Scientist: The target is a polyhydroxyalkanoic acid system family protein from Sphingomonas: MASVDFDIPHELGQAEARRRIEQGLPKLEAHIPGGGQVQSEWPADDRLMLTIIAMGQTVKADMNIADRAITGTVAIPMMLSMMAGPISEFVKTSAEKMLAKA

The starting antibody Fv, with heavy (HC) and light (LC) chains each numbered sequentially, is: VH: EVQLVESGGGLVKPGGSLRLSCAASGYTVIDYKTHWVRQAPGKGLEWIGYIIALINLTHYNEKFKTRFTISVDKAKNSAYLQMNSLRAEDTAVYYCTRSKIFFRKFDYWGQGTLVTVSS VL: DIQMTQSPSSLSASVGDRVTITCRASEDIDELLAWYQQKPGKVPKLLIYDADFLQTGVPSRFSGTGSGTDYTLTISSLQPEDVATYFCQQGGKNPLTFGQGTKLEIK

Colleague: All the structures and binding outcomes here are computed predictions, not measurements.

Scientist: LC Leu32 only grazes target Ala30 and His31. Would L32Y count as affinity-maturing?

Colleague: No, predicted affinity stays flat. Tyrosine packs against target Lys27 and His31, hydrogen-bonding to His31 and the Lys27 backbone, but these contacts bring no clear gain. The starting sequence remains the working design.

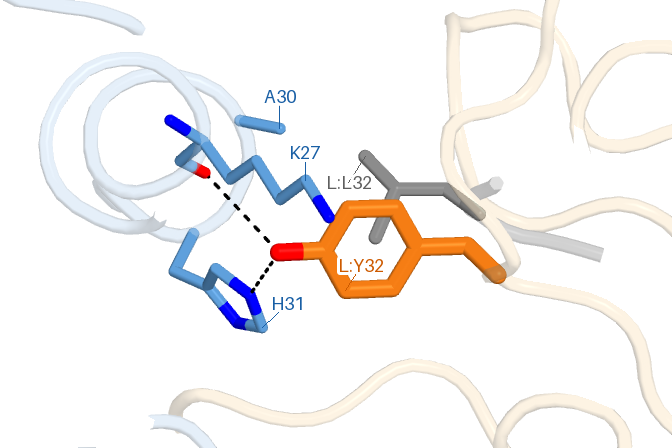
LC L32Y is shown with target Lys27, Ala30 and His31, with the old side chain gray, the new one orange and target residues blue. In every panel, a dashed line is a polar contact in that particular model; the text counts only contacts that most of the models share.

Scientist: HC Phe102, in CDR-H3, lies against target Pro33, Met83, Pro86, Ile87 and Phe90, and its backbone hydrogen-bonds to His31. Is F102V an improvement?

Colleague: No, it's a large predicted step backward. Valine reaches only Pro33 and Phe90, the hydrogen bond goes, and HC Tyr50, Leu57 and Arg104 lose contacts too. It is probably too small to fill this hydrophobic patch.

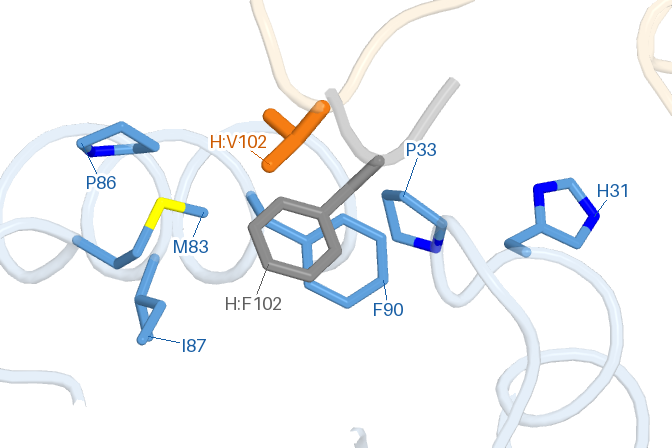
HC F102V is shown with target His31, Pro33, Met83, Pro86, Ile87 and Phe90.

Scientist: LC Phe53 rests on target Lys97 and Lys101. How would F53Y change the interaction?

Colleague: It likely wouldn't, by the predictions. The ring still meets Lys97, though not Lys101, and the added hydroxyl finds no partner. Phenylalanine stays.

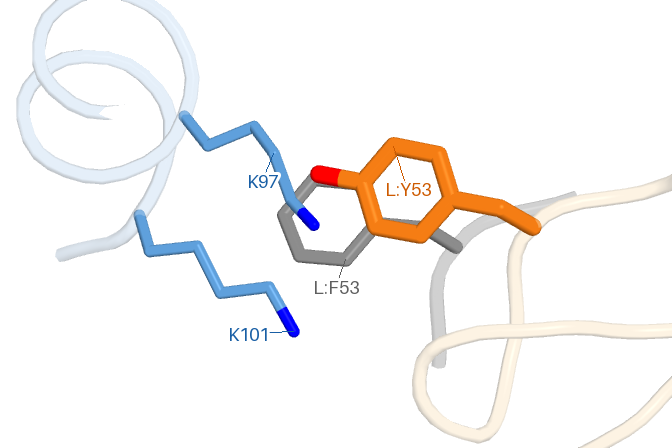
LC F53Y is shown with target Lys97 and Lys101.

Scientist: Back to HC Phe102 on its hydrophobic patch. Would F102R mature affinity?

Colleague: No, it erodes predicted affinity, and the antibody docks differently. Arginine now contacts target His10, Glu11, Leu12, Leu99 and Lys101, forming a salt bridge with Glu11 but sitting near the like-charged Arg20. The original patch presumably accommodates a charge poorly.

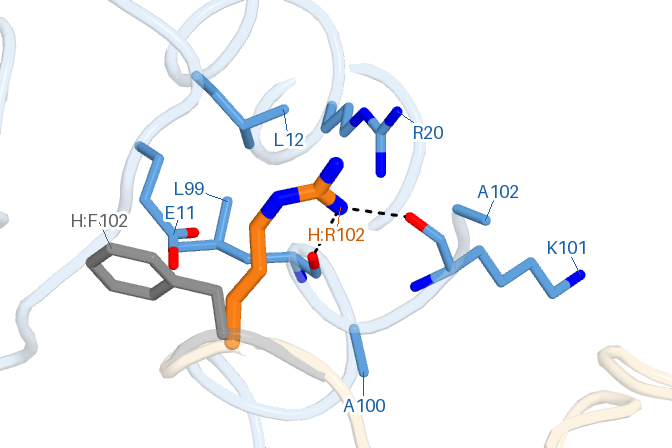
HC F102R is shown with the old binder laid onto the new pose, near target Glu11, Leu12, Arg20 and Leu99 through Ala102.

Scientist: LC Asp30, in CDR-L1, leans on target Lys27. Does D30L improve on the working design?

Colleague: Yes, it's a predicted improvement, and we carry it forward. Leucine covers target Pro26 as well as Lys27, although HC Lys100 and LC Asp50 lose some packing. The aspartate had no salt bridge to give up, and a nonpolar side chain plausibly suits the proline ring and the lysine's hydrocarbon stem.

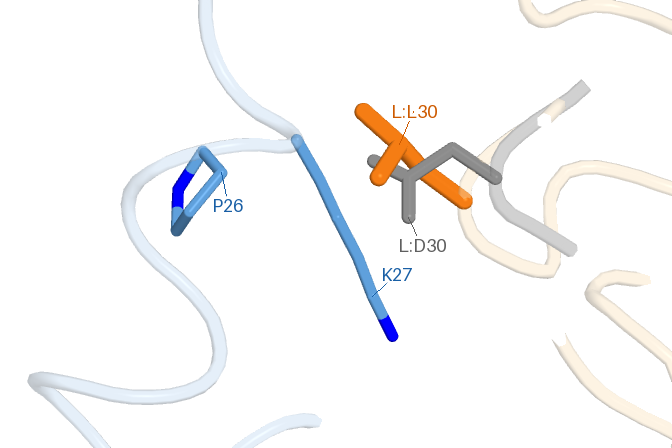
LC D30L is shown with target Pro26 and Lys27.

Scientist: LC Glu31 forms salt bridges with target Lys27 and Lys101. What would E31R do to the interaction?

Colleague: It's predicted to weaken it. Both bridges vanish and arginine sits near Lys101. Repulsion probably outweighs a new contact between LC Leu32 and target Lys27.

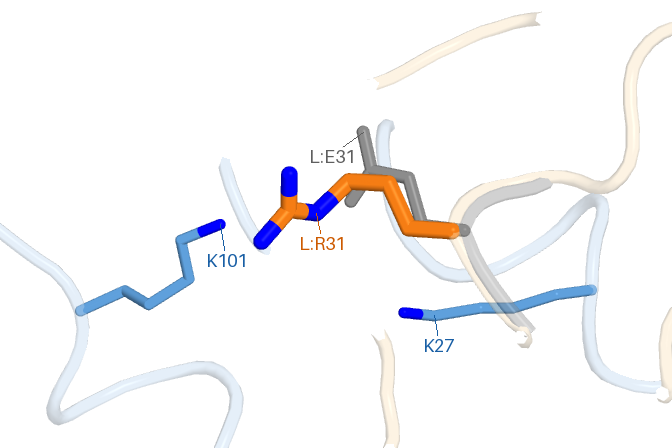
LC E31R is shown with target Lys27 and Lys101.

Scientist: In CDR-H2, HC Ile52 touches target Pro33, and HC Ile55 touches target Met55, Met82 and Met83. Would I52F with I55Q be affinity-maturing?

Colleague: No, predicted affinity falls sharply. Both new residues contact only Met83, while HC Leu54 loses that methionine and LC Leu30 loses target Pro26. Extra bulk at 52 or polarity at 55 could spoil the hydrophobic fit, but this mutant can't separate them.

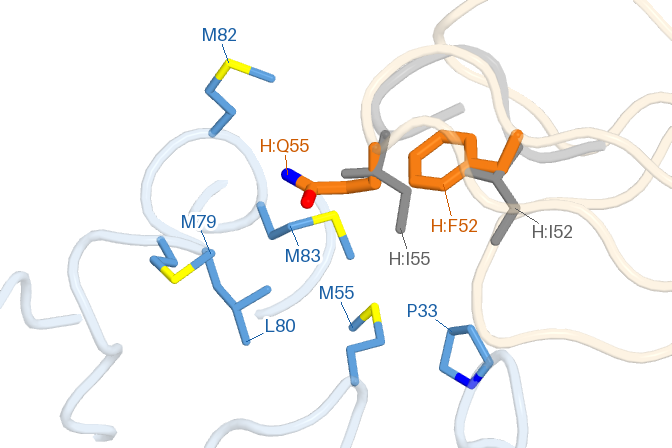
HC I52F and I55Q are shown with target Pro33, Met55, Met79, Leu80, Met82 and Met83.

Scientist: HC Arg104 packs against target Ala30 and hydrogen-bonds to its backbone, while HC Lys105 has no consistent contact. Is R104M with K105F an improvement?

Colleague: Yes, the predictions favor it, and both substitutions join the working design. HC Met104 settles against target His31, HC Phe105 makes no lasting contact, and HC Phe103 leaves target Phe90 and Thr93. Shedding two positive charges may help near a lysine-bearing surface, but neither substitution can be credited alone.

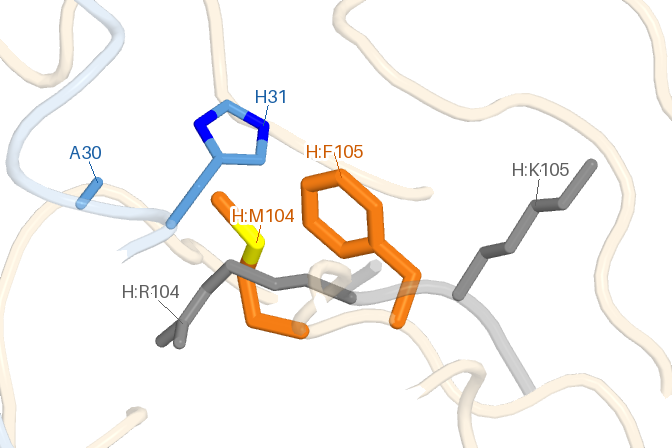
HC R104M and K105F are shown with target Ala30 and His31.

Scientist: HC Leu54 meets target Met82, and HC Ile101 meets target Pro86. How would L54V with I101Y affect binding?

Colleague: The pair is expected to weaken it. Valine keeps Met82, and tyrosine keeps Pro86 while adding Met83. The contacts don't explain the loss or show which substitution is responsible.

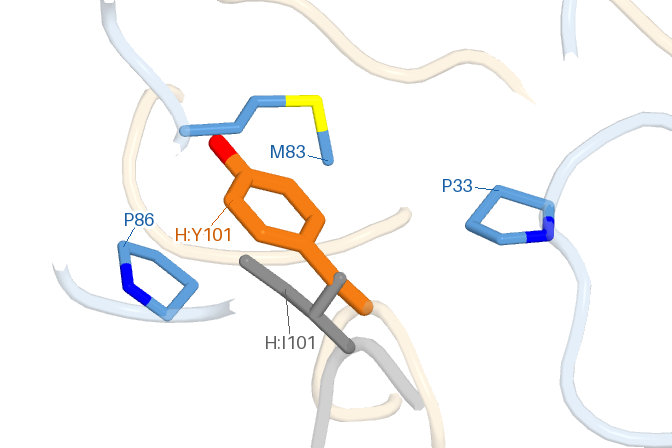
HC I101Y is shown with target Pro33, Met83 and Pro86.

Scientist: LC Glu31 still bridges target Lys27 and Lys101. Would E31D mature affinity?

Colleague: No, computed affinity holds level. The shorter acid reaches both lysines, so length seems to matter little. We keep glutamate.

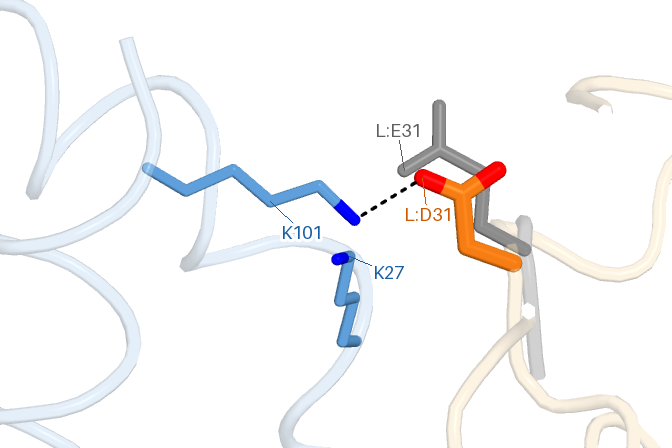
LC E31D is shown with target Lys27 and Lys101.

Scientist: LC Leu30 covers target Pro26 and Lys27. Is L30G better than the working design?

Colleague: No, it's a predicted step backward. Glycine hardly brushes Lys27 and misses Pro26, which supports the idea that leucine helps through packing.

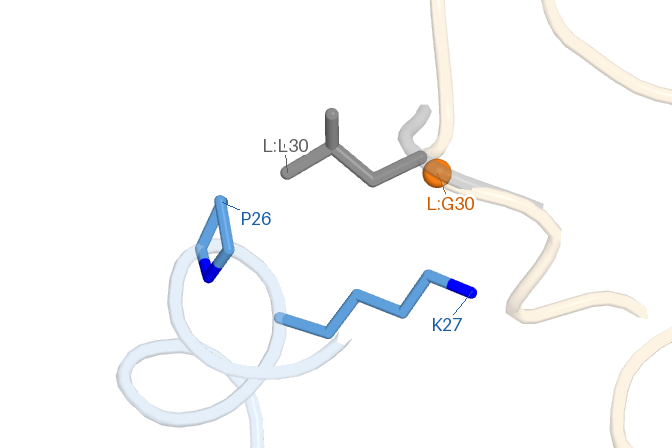
LC L30G is shown with target Pro26 and Lys27.

Scientist: HC Tyr50 hydrogen-bonds to the backbone of target Gly34, and HC Phe102 fills its hydrophobic patch. How would Y50D with F102Y change the interaction?

Colleague: They would weaken it, as modelled. HC Tyr102 keeps all the packing and adds target His31, but HC Asp50 loses touch with the target. HC His59 picks up the Gly34 bond, and neighboring contacts shift. Losing the ring at 50 or burying a hydroxyl at 102 could each be costly.

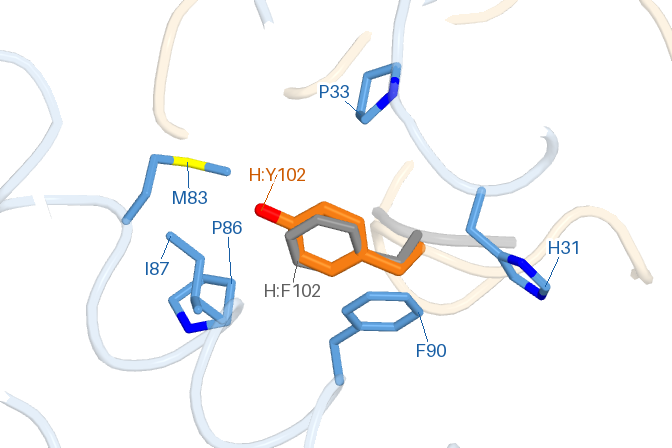
HC F102Y is shown with target His31, Pro33, Met83, Pro86, Ile87 and Phe90.

Scientist: Would E31T, replacing the LC glutamate between target Lys27 and Lys101, be affinity-maturing?

Colleague: No, predicted affinity is about the same, so glutamate stays. Threonine trades both salt bridges for a hydrogen bond to Lys27. Given the arginine and aspartate mutants, avoiding positive charge seems more important here than having an acid.

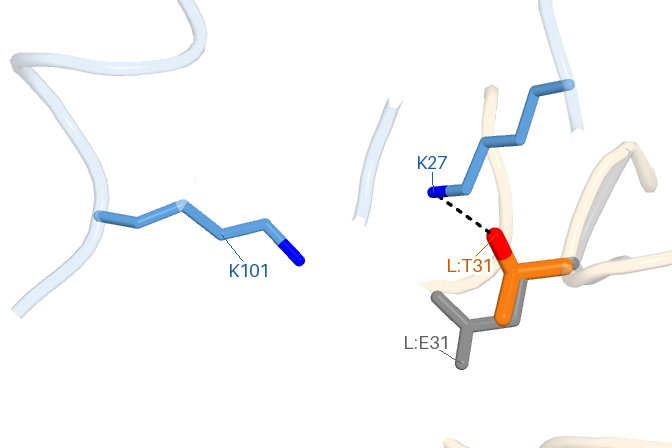
LC E31T is shown with target Lys27 and Lys101.

Scientist: HC Leu57 lies against target Pro33 and Met55. Is L57V an improvement?

Colleague: No, it's predicted to be on par, and leucine remains. Valine keeps Met55 but loses Pro33, perhaps tolerably because HC Ile52 and Phe102 also cover that proline.

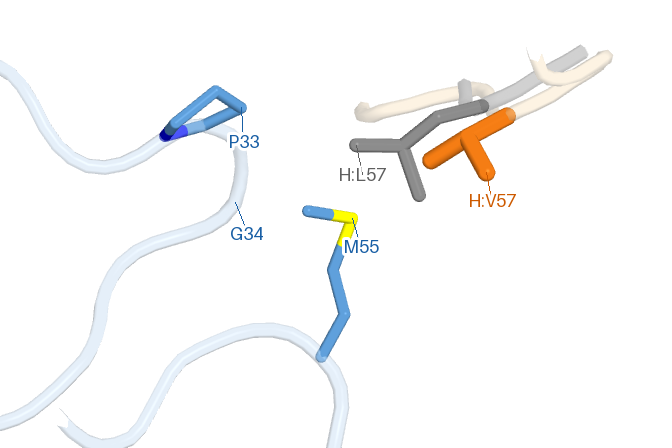
HC L57V is shown with target Pro33, Gly34 and Met55.

Scientist: HC Phe103 now sits against target His31. How would F103S change the interaction?

Colleague: It's predicted to strengthen it, so it enters the working design. Serine has no persistent target contact, so the contacts don't account for the gain. Perhaps a smaller residue lets the loop settle more comfortably.

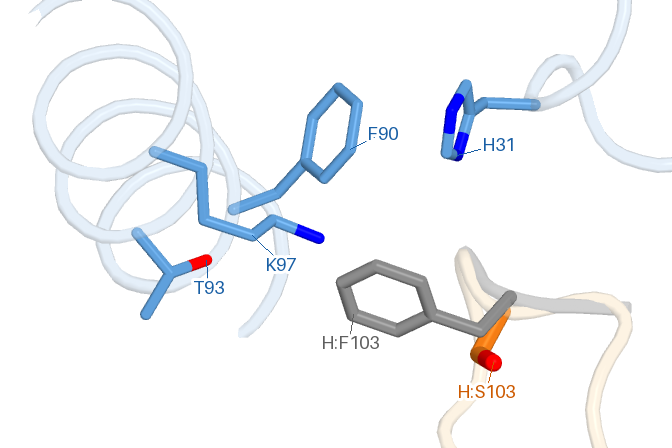
HC F103S is shown with target His31, Phe90, Thr93 and Lys97.

Scientist: HC His59 touches target Gly34, and LC Phe53 touches target Lys97 and Lys101. Would HC H59Y with LC F53Y mature affinity?

Colleague: No, affinity stays flat in the predictions, and neither is kept. HC Tyr59 extends to target Gly35 and LC Tyr53 holds both lysines, while LC Glu31 loses its bridge to Lys101. Any gains and losses may simply cancel.

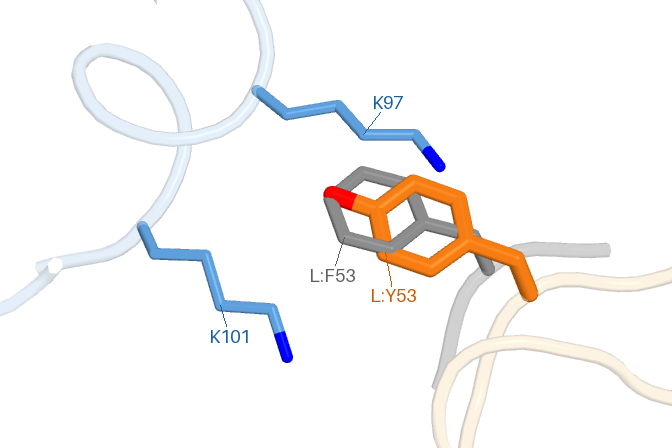
LC F53Y is shown with target Lys97 and Lys101.

Scientist: LC Asp52 makes a salt bridge with target Lys101. Does D52G improve on the working design?

Colleague: No, it's predicted to be on par, so aspartate stays. The bridge disappears, and HC Leu54 loses target Met83. That charge pair seems dispensable, possibly because other LC residues also engage Lys101.

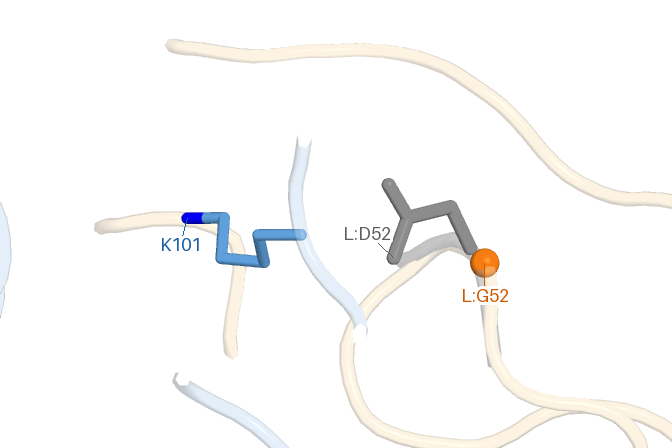
LC D52G is shown with target Lys101.

Scientist: Which design comes out best overall?

Colleague: The one with LC D30L and HC F103S, R104M and K105F. It is predicted to bind far better than the start, with a confidently modelled interface: VH: EVQLVESGGGLVKPGGSLRLSCAASGYTVIDYKTHWVRQAPGKGLEWIGYIIALINLTHYNEKFKTRFTISVDKAKNSAYLQMNSLRAEDTAVYYCTRSKIFSMFFDYWGQGTLVTVSS VL: DIQMTQSPSSLSASVGDRVTITCRASEDILELLAWYQQKPGKVPKLLIYDADFLQTGVPSRFSGTGSGTDYTLTISSLQPEDVATYFCQQGGKNPLTFGQGTKLEIK

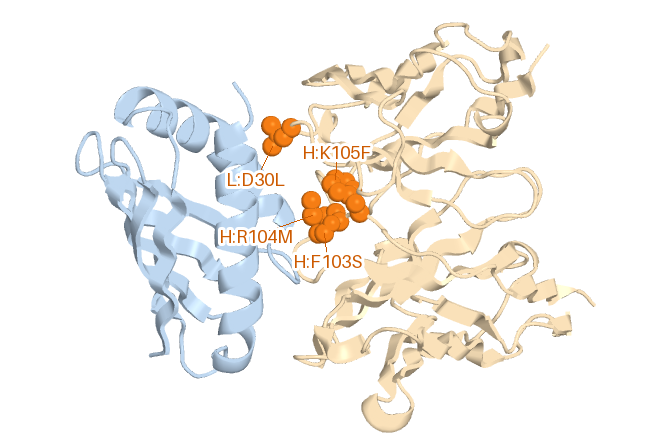
The whole final complex is shown with the target pale blue, the binder pale orange and side chains that differ from the start as orange spheres.

Scientist: What does this target want from a binder?

Colleague: The predictions favor a hydrophobic center, with HC Phe102 against target Pro33, Met83, Pro86, Ile87 and Phe90. Around it, they favor keeping aliphatic side chains at HC 52, 54, 55, 57 and 101, and HC Tyr50 bonded to target Gly34, although most of these were changed only in pairs. They also favor leucine at LC 30 over target Pro26 and Lys27, serine at HC 103, and HC Met104 together with Phe105.

Toward the target's lysines, an acidic or small polar residue at LC 31 is expected to serve, and the salt bridges from LC 31 and 52 each look expendable. The predictions argue against valine or arginine at HC 102, glycine at LC 30, positive charge at LC 31, and combining a bulkier HC 52 with a polar HC 55. Extra contacts alone don't reliably improve predicted binding.